Designing a minibinder against a bacterial transglycosylase SLT domain

The target is a bacterial transglycosylase SLT domain-containing protein, or possibly one domain of it.

Target sequence: MWRSLILVAGLLVGAGPVLANSTDSDPELRAELKAAARSAGSFTDRFEAEVWLVDMSQRIQDWVGDTGERMRILKLVHREATRAGLEPELVLSVIHVESLFNRFAISSAGAQGLMQVMPFWKREIGRQGDNLTRIETNLRYGTTILKHYLEREDGDLIRALARYNGSLGQTWYPERVMKAWDAHYFVDH

Starting binder sequence: MSEEYKADLFYLAAKWYLRLKRKGADVNRVAKWFKLSPEEFEEVMKFGEENLAEEEAAEAAEE

Structure prediction before any mutation:
């Protein structure tokens, strides 16, 4: 559980107590965070980038254990969501529902990767040679597709999400995405 | 759009209104997400407070 040292000795002497905050004491995570923040052009500043990356890294670490992969997913999610005019947390919620961050997920219908993109989208908006299991490629397709449906639905997020999954006229998929958002990815902007 | 679908949307909007309110978040996000008119949003808020508040509070406490 948490090993919060509720008490710091009244006077700190040289070798202070071991803190239980695993995020602050994880040198690999800190190194990855600083590298990601330096290259995170979609953020307004590097402090904002580091705060968001720390926060979201903690939220998804049980599904993406490798720190390098986790930082790469998060940086690319933020970049591609911002490019598409989408909230990054919405995109994280779609990934949660679609693949639980398994970039190699393939459905029986052939949907692939983090956002479960159908291969016919390669003909519609991309190139037939694209590899939809690559993180950057999958996120570019998925965010572009969701943006397309939002435009088609004149900003109606519920209908756009239902279109994304092929269940327009039903609410079960939008509800699933919004529950993931509420439970895991909500931030108050 | 079927009457069942409209009822499902209304119920879902009311649940989310209460969840955001409980978090202290901007409840007007619900009106945007569901593309609700101001009148529809007022009805959603009233329905949520009058009919769902106890149940949603109990569910939140179990999380």
């Amino acid at each position: 559980m948490w090993r919060s040292l509720i008490l710091v000795a009244g006077l700190l002497v040289g070798a202070g107590p071991v803190l239980a905050n695993s995020t602050d004491s994880d040198p690999e995570l800190r190194a990855e965070l600083k590298a990601a923040a330096r290259s995170a052009g979609s953020f307004t500043d590097r402090f904002e980038a580091e705060v968001w990356l720390v926060d979201m890294s903690q939220r998804i670490q049980d599904w993406v254990g490798d720190t390098g992969e986790r930082m790469r997913i998060l940086k690319l999610v933020h970049r591609e969501a911002t490019r598409a005019g989408l909230e990054p947390e919405l995109v994280l919620s779609v990934i949660h529902v679609e693949s639980l961050f398994n970039r190699f997920a393939i459905s029986s219908a052939g949907a692939q990767g983090l956002m479960q993109v159908m291969p016919f989208w390669k003909r519609e908006i991309g190139r037939q040679g694209d590899n939809l299991t690559r993180i950057e490629t999958n996120l570019r397709y998925g965010t572009t597709i969701l943006k397309h449906y939002l435009e088609r639905e004149d900003g109606d997020l519920i209908r756009a999400l239902a279109r994304y999954n092929g269940s327009l006229g039903q609410t079960w998929y939008p509800e699933r995405v919004m529950k993931a958002w509420d439970a895991h990815y909500f931030v108050d902007h | 759009m079927s009457e069942e679908y409209k009822a499902d949307l209304f119920y879902l909007a009311a649940k989310w209104y209460l969840r955001l309110k409980r978090k202290g978040a901007d409840v007007n996000r619900v009106a945007k997400w569901f593309k609700l008119s101001p009148e529809e949003f007022e009805e959603v808020m009233k329905f949520g407070e009058e009919n769902l508040a106890e149940e949603e509070a109990a569910e939140a406490a179990e999380e």

Every structure and every effect on binding described here comes from computation, not from an experiment.

What happens when the binder has aspartate in place of Tyr5, lysine in place of Asp26 and methionine in place of Trp33?

Result: The candidate ranks far lower than the starting design, which remains the reference. In that design, Tyr5 on the first helix rests against the target's Gly169, Gln170 and Thr171. Trp33 on the second helix lies against target Leu157, Met178 and Trp181 and shares a backbone hydrogen bond with Leu157, while the binder's loop residue Asp26 has no lasting contact. The candidate cannot be placed reliably on the target. Lost aromatic packing is a plausible cause, though the substitutions cannot be judged separately.

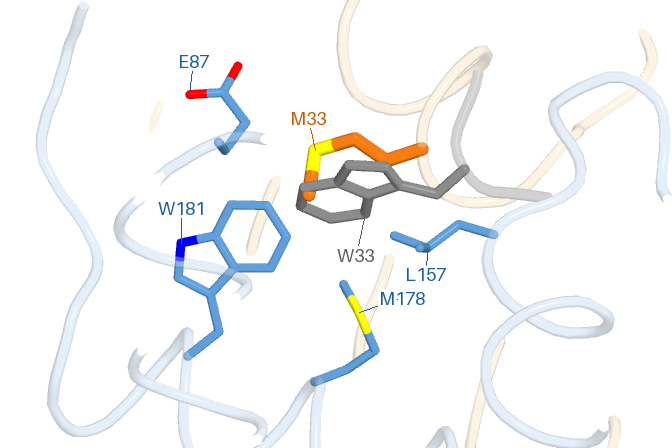
Methionine (orange) in place of binder Trp33 (gray), with target Leu157, Met178 and Trp181 in blue. The close-ups each come from a single predicted structure, whose polar contacts are dashed; only those that persist from model to model count as bonds in the text.

What about valine in place of Trp33, on its own?

Result: This is a poorer predicted binder, with no dependable binding position. Valine is hydrophobic but probably too short to cover target Leu157, Met178 and Trp181 as the broad tryptophan ring does.

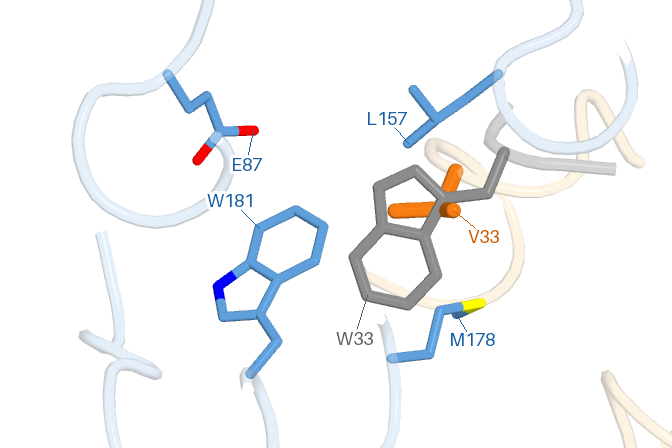
Valine in place of binder Trp33, beside target Leu157, Met178 and Trp181.

How does the binder fare with histidine in place of Tyr5, arginine in place of Gly24 and phenylalanine in place of Trp33?

Result: It ranks far below the reference, and its position on the target is uncertain. Binder positions 5 and 33 stay aromatic, but the smaller side chains may not reproduce the original packing. Gly24 only grazes target Asp188, though its flexibility could matter to the binder's loop. Any of the three substitutions could be responsible.

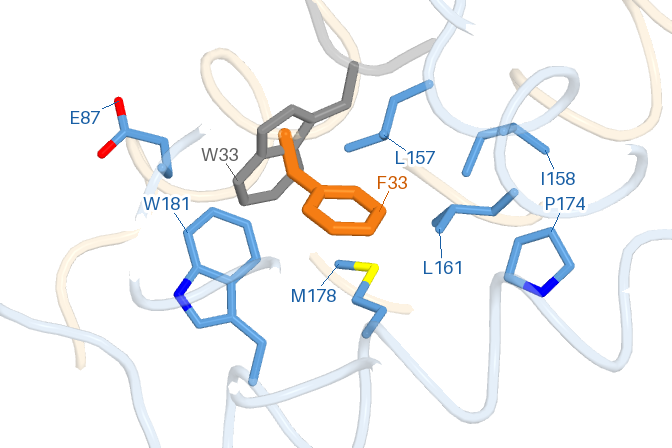
Phenylalanine in place of binder Trp33, among target Leu157, Ile158, Met178 and Trp181.

What comes of methionine in place of Trp16, leucine in place of Ala25 and asparagine in place of Lys35?

Result: The combination is predicted to be neutral and is not kept. On the first helix, Met16 retains target Met178 but trades Lys179 and Asp182 for Phe186. In the loops, Leu25 adds target Asp188 to its Phe186 contact, while Asn35 stays against target Asp156 but loses the salt bridge and hydrogen bond to Asp154. Elsewhere, binder Arg19 and Trp33 gain contact with target Asp182 and Phe186 respectively, and binder Phe34 leaves target Met178. The gains and losses may simply cancel.

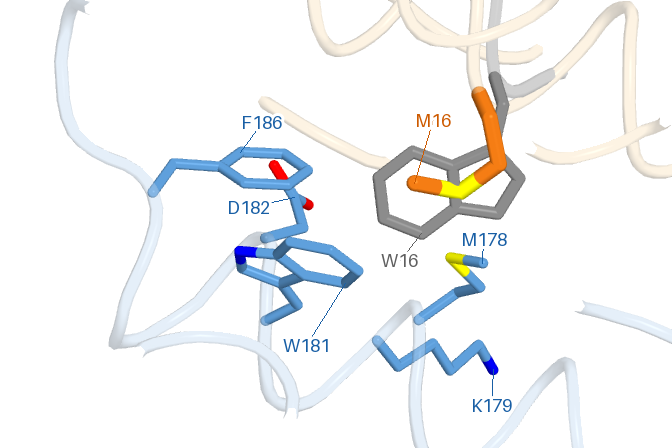
Methionine in place of binder Trp16, near target Met178, Lys179, Asp182 and Phe186.

What does arginine in place of Lys23, on the first helix, do?

Result: The candidate ranks about level with the reference, so lysine stays. Arginine preserves the salt bridge to target Asp182 and the contact with Phe186, and it hydrogen-bonds to the Asp182 backbone. Binder Phe34 again loses target Met178. Either long, positive side chain appears to suit this spot.

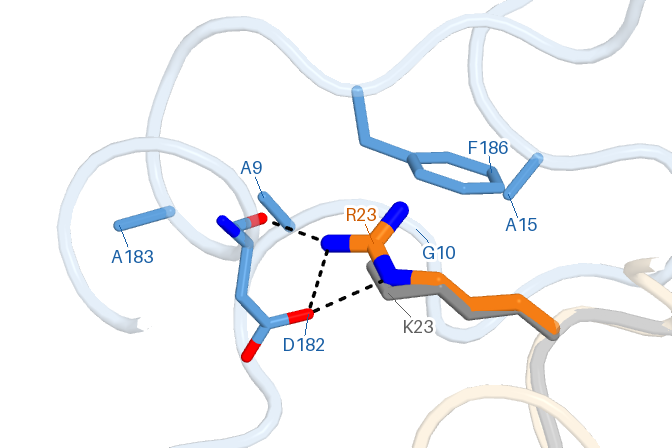
Arginine in place of binder Lys23, near target Asp182 and Phe186, with the old binder overlaid on the new pose.

And glutamate in place of Met1, at the binder's N-terminus?

Result: This is a better predicted binder and becomes the reference. Met1 has no stable partner, whereas Glu1 forms a salt bridge with target Arg159. That pairing of opposite charges probably explains the gain, even though binder Lys15 now sits near the similarly charged Lys179 of the target.

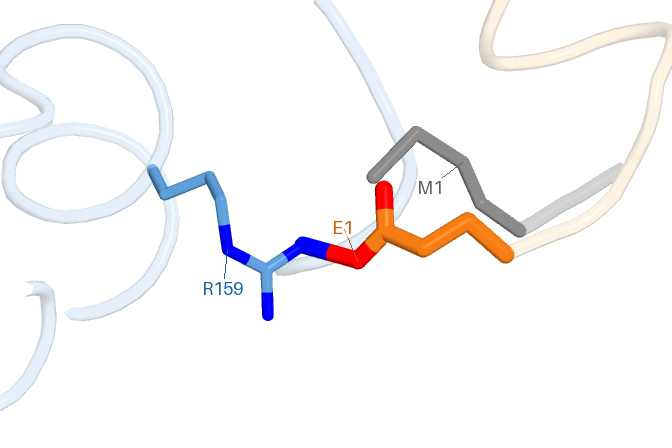
Glutamate in place of binder Met1, with target Arg159.

What follows from methionine in place of Arg29, phenylalanine in place of Lys32 and phenylalanine in place of Glu63?

Result: Together they are predicted to be strongly deleterious. On the reference's second helix, Arg29 forms a salt bridge with target Glu87 and Lys32 brushes target Gly155. The binder's terminal Glu63 lies near another negative charge, target Asp182. No reliable complex emerges for the candidate. Methionine cannot keep the salt bridge, but with three charges replaced at once, the blame cannot be assigned.

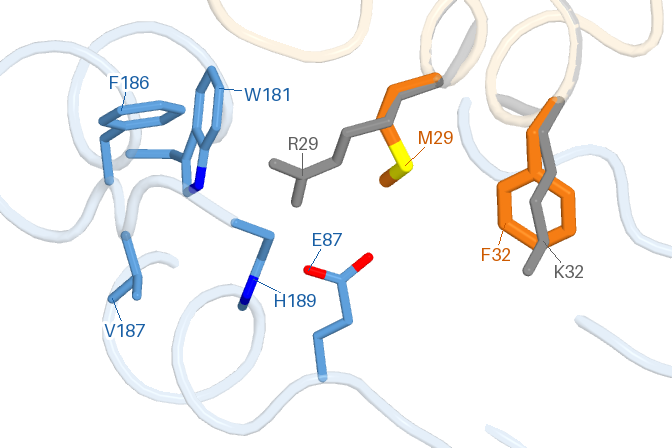
Methionine and phenylalanine in place of binder Arg29 and Lys32, overlaid on the earlier pose near target Glu87, Trp181 and Phe186.

How does tyrosine in place of Lys32 do alone?

Result: It ranks far lower, and the model finds no convincing placement. Lysine's faint contact with target Gly155 does not explain so large a drop. A position at the edge of an interface is evidently not always free to vary.

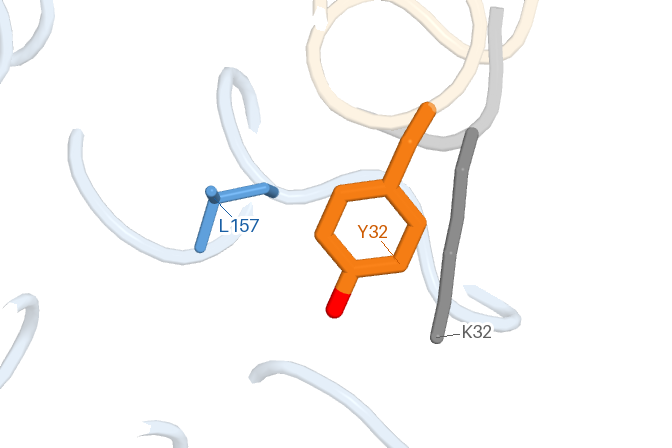
Tyrosine in place of binder Lys32, near target Leu157.

What is the effect of tyrosine in place of Leu12, on the first helix?

Result: The candidate is a much poorer predicted binder. Leu12 nestles against target Thr171 and Glu175, but with tyrosine the arrangement of the complex becomes uncertain. One possibility is that the polar hydroxyl group lands where it has neither room nor a hydrogen-bonding partner.

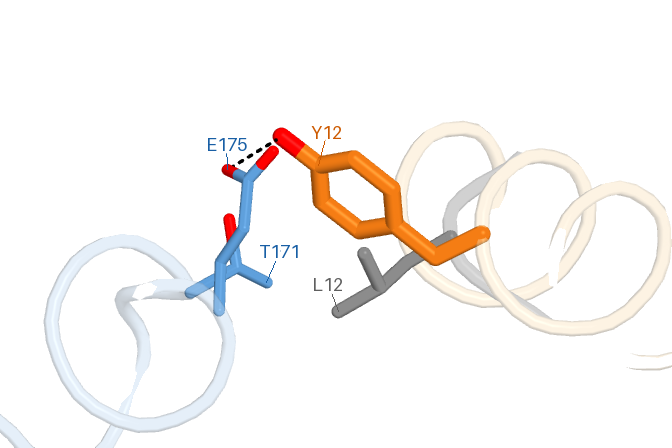
Tyrosine in place of binder Leu12, beside target Thr171 and Glu175.

What about valine in place of Arg19, further along the same helix?

Result: The substitution is predicted to be beneficial and joins Glu1 in the reference. Arg19 forms a salt bridge with target Asp182, whereas valine simply sits against that residue and binder Arg22 takes up the charge pairing. Binder Trp16 loses touch with target Lys179. The gain may come from adding compact packing and easing a crowd of positive charges, while Asp182 still has partners.

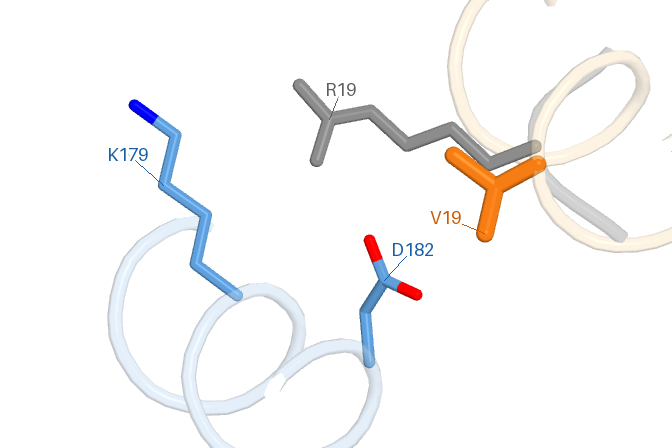
Valine in place of binder Arg19, near target Lys179 and Asp182.

How does asparagine in place of Leu12 compare?

Result: It ranks far lower than the new reference. Like leucine, asparagine touches target Glu175, and it even adds a hydrogen bond to it. That bond apparently fails to repay the loss of hydrophobic surface and the cost of drawing an amide out of water.

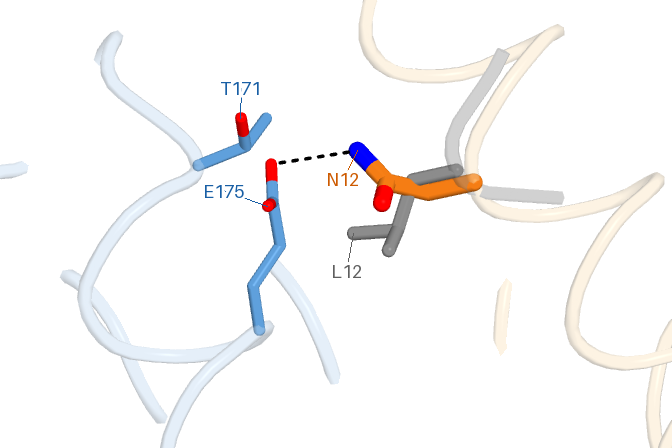
Asparagine in place of binder Leu12, beside target Thr171 and Glu175.

What does methionine in place of Trp16 do as a single substitution?

Result: It is predicted to be neutral, and tryptophan is retained. Methionine holds on to target Met178 and exchanges Asp182 for Trp181, while binder Leu20 shifts from target Phe186 to Trp181. A flexible hydrophobic chain seems able to stand in for the ring here.

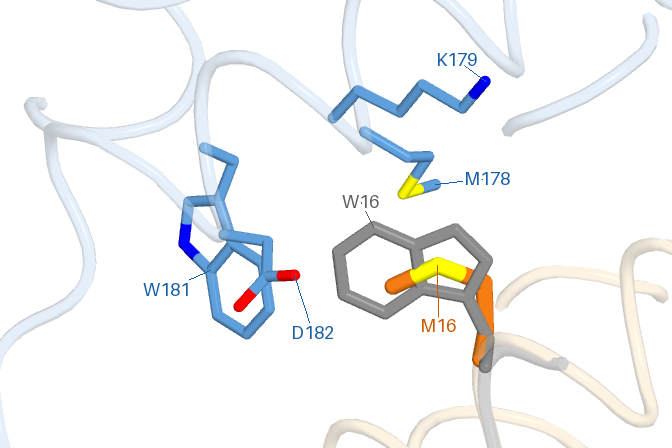
Methionine in place of binder Trp16, near target Met178, Trp181 and Asp182.

And aspartate in place of Glu63, at the binder's C-terminus?

Result: The ranking is essentially unchanged, and the reference stands. Neither residue makes a persistent contact with the target, so shortening the side chain while keeping its charge plausibly matters little. Elsewhere, binder Trp16 regains target Lys179 and binder Leu20 loses target Phe186.

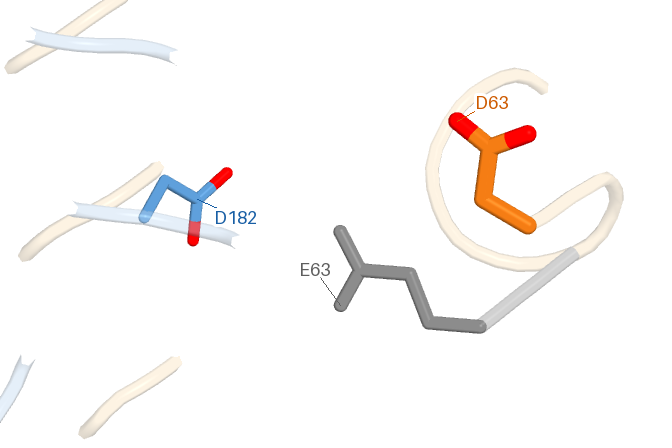
Aspartate in place of binder Glu63, with target Asp182.

What happens with valine in place of both Lys23 and Arg29, plus methionine in place of Phe34?

Result: This is a far poorer predicted binder. In the reference, Lys23 pairs with target Asp182, hydrogen-bonds to its backbone and leans on Phe186. On the second helix, Arg29 pairs with target Glu87 and Phe34 covers target Ile158 and Met178. The candidate has no trustworthy bound structure. Valine can make neither salt bridge, which may explain the drop, although losing the Phe34 ring could also contribute.

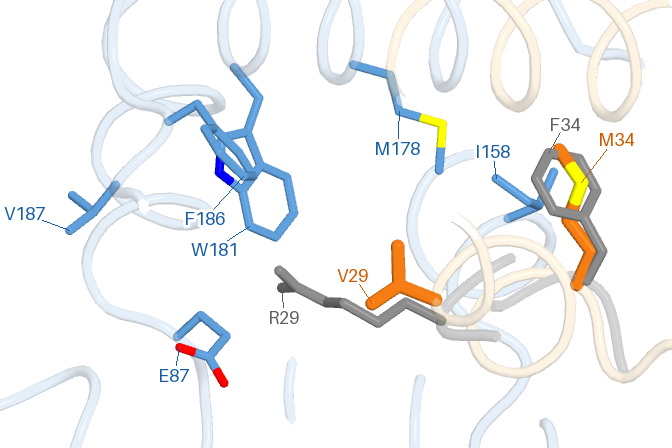
Methionine and valine in place of binder Phe34 and Arg29, near target Glu87, Ile158 and Met178.

What comes of lysine in place of Tyr11, phenylalanine in place of Leu12 and leucine in place of Ala61?

Result: The candidate ranks far higher, and all three substitutions enter the reference. Where Leu12 touches only target Glu175, Phe12 also reaches Ile158, Thr171, Pro174 and Met178, a largely nonpolar patch well suited to a hydrophobic ring. Binder positions 11, on the first helix, and 61, on the third, have no consistent target contact before or after. Phe12 is therefore the likeliest source of the gain, though it is not tested alone. Some contacts disappear: binder Leu9 leaves target Thr171, binder Phe34 leaves target Met178, and binder Arg22 loses its salt bridge to target Asp182.

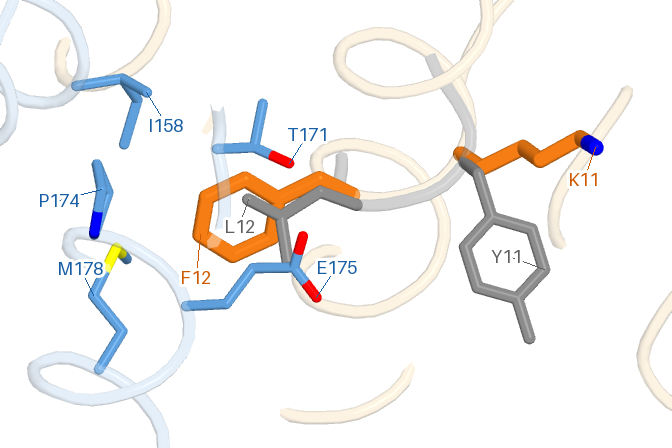
Phenylalanine and lysine in place of binder Leu12 and Tyr11, with target Ile158, Thr171, Pro174, Glu175 and Met178.

How does histidine in place of Phe12 fare?

Result: It is predicted to be strongly deleterious, so phenylalanine stays. Histidine remains against target Thr171 and Glu175 and hydrogen-bonds to the latter, but loses Ile158, Pro174 and Met178. As with asparagine, a polar bond seems a poor exchange for nonpolar packing at this position.

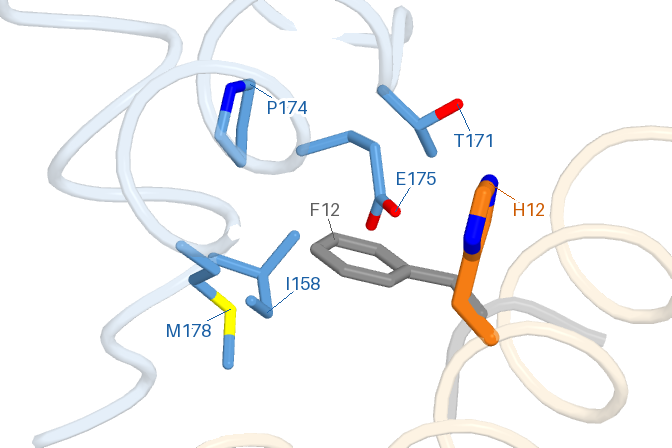
Histidine in place of binder Phe12, with target Ile158, Thr171, Pro174, Glu175 and Met178.

The best design overall carries Glu1, Lys11, Phe12, Val19 and Leu61, and is a far better predicted binder than the starting design.

Final binder sequence: ESEEYKADLFKFAAKWYLVLKRKGADVNRVAKWFKLSPEEFEEVMKFGEENLAEEEAAEALEE

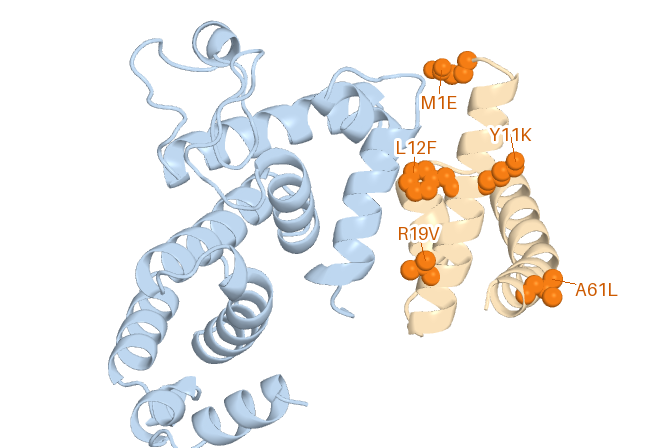
The final complex, with the target in pale blue, the binder in pale orange and side chains that differ from the start as orange spheres.

For this target, the predictions favor a hydrophobic center with matched charges around it. At the center, binder Phe12 covers the patch around target Ile158, Pro174 and Met178, and binder Trp33 lies against target Leu157, Met178 and Trp181. Binder position 16 accepts tryptophan or methionine, and valine outranks arginine at position 19. The packing extends through binder Tyr5 on the target's Gly169 to Thr171, binder Leu9 and Phe34 on target Ile158, and binder Leu20 and Ala25 on target Phe186.

Around this center, the favored binder has glutamate at position 1 for target Arg159 and lysine or arginine at position 23 for target Asp182. It also keeps Arg29 for target Glu87 and Lys35 for target Asp154, although neither is tested alone. The predictions argue against polar groups at binder position 12, even ones that add a hydrogen bond, against smaller replacements for Trp33, and against tyrosine in place of Lys32.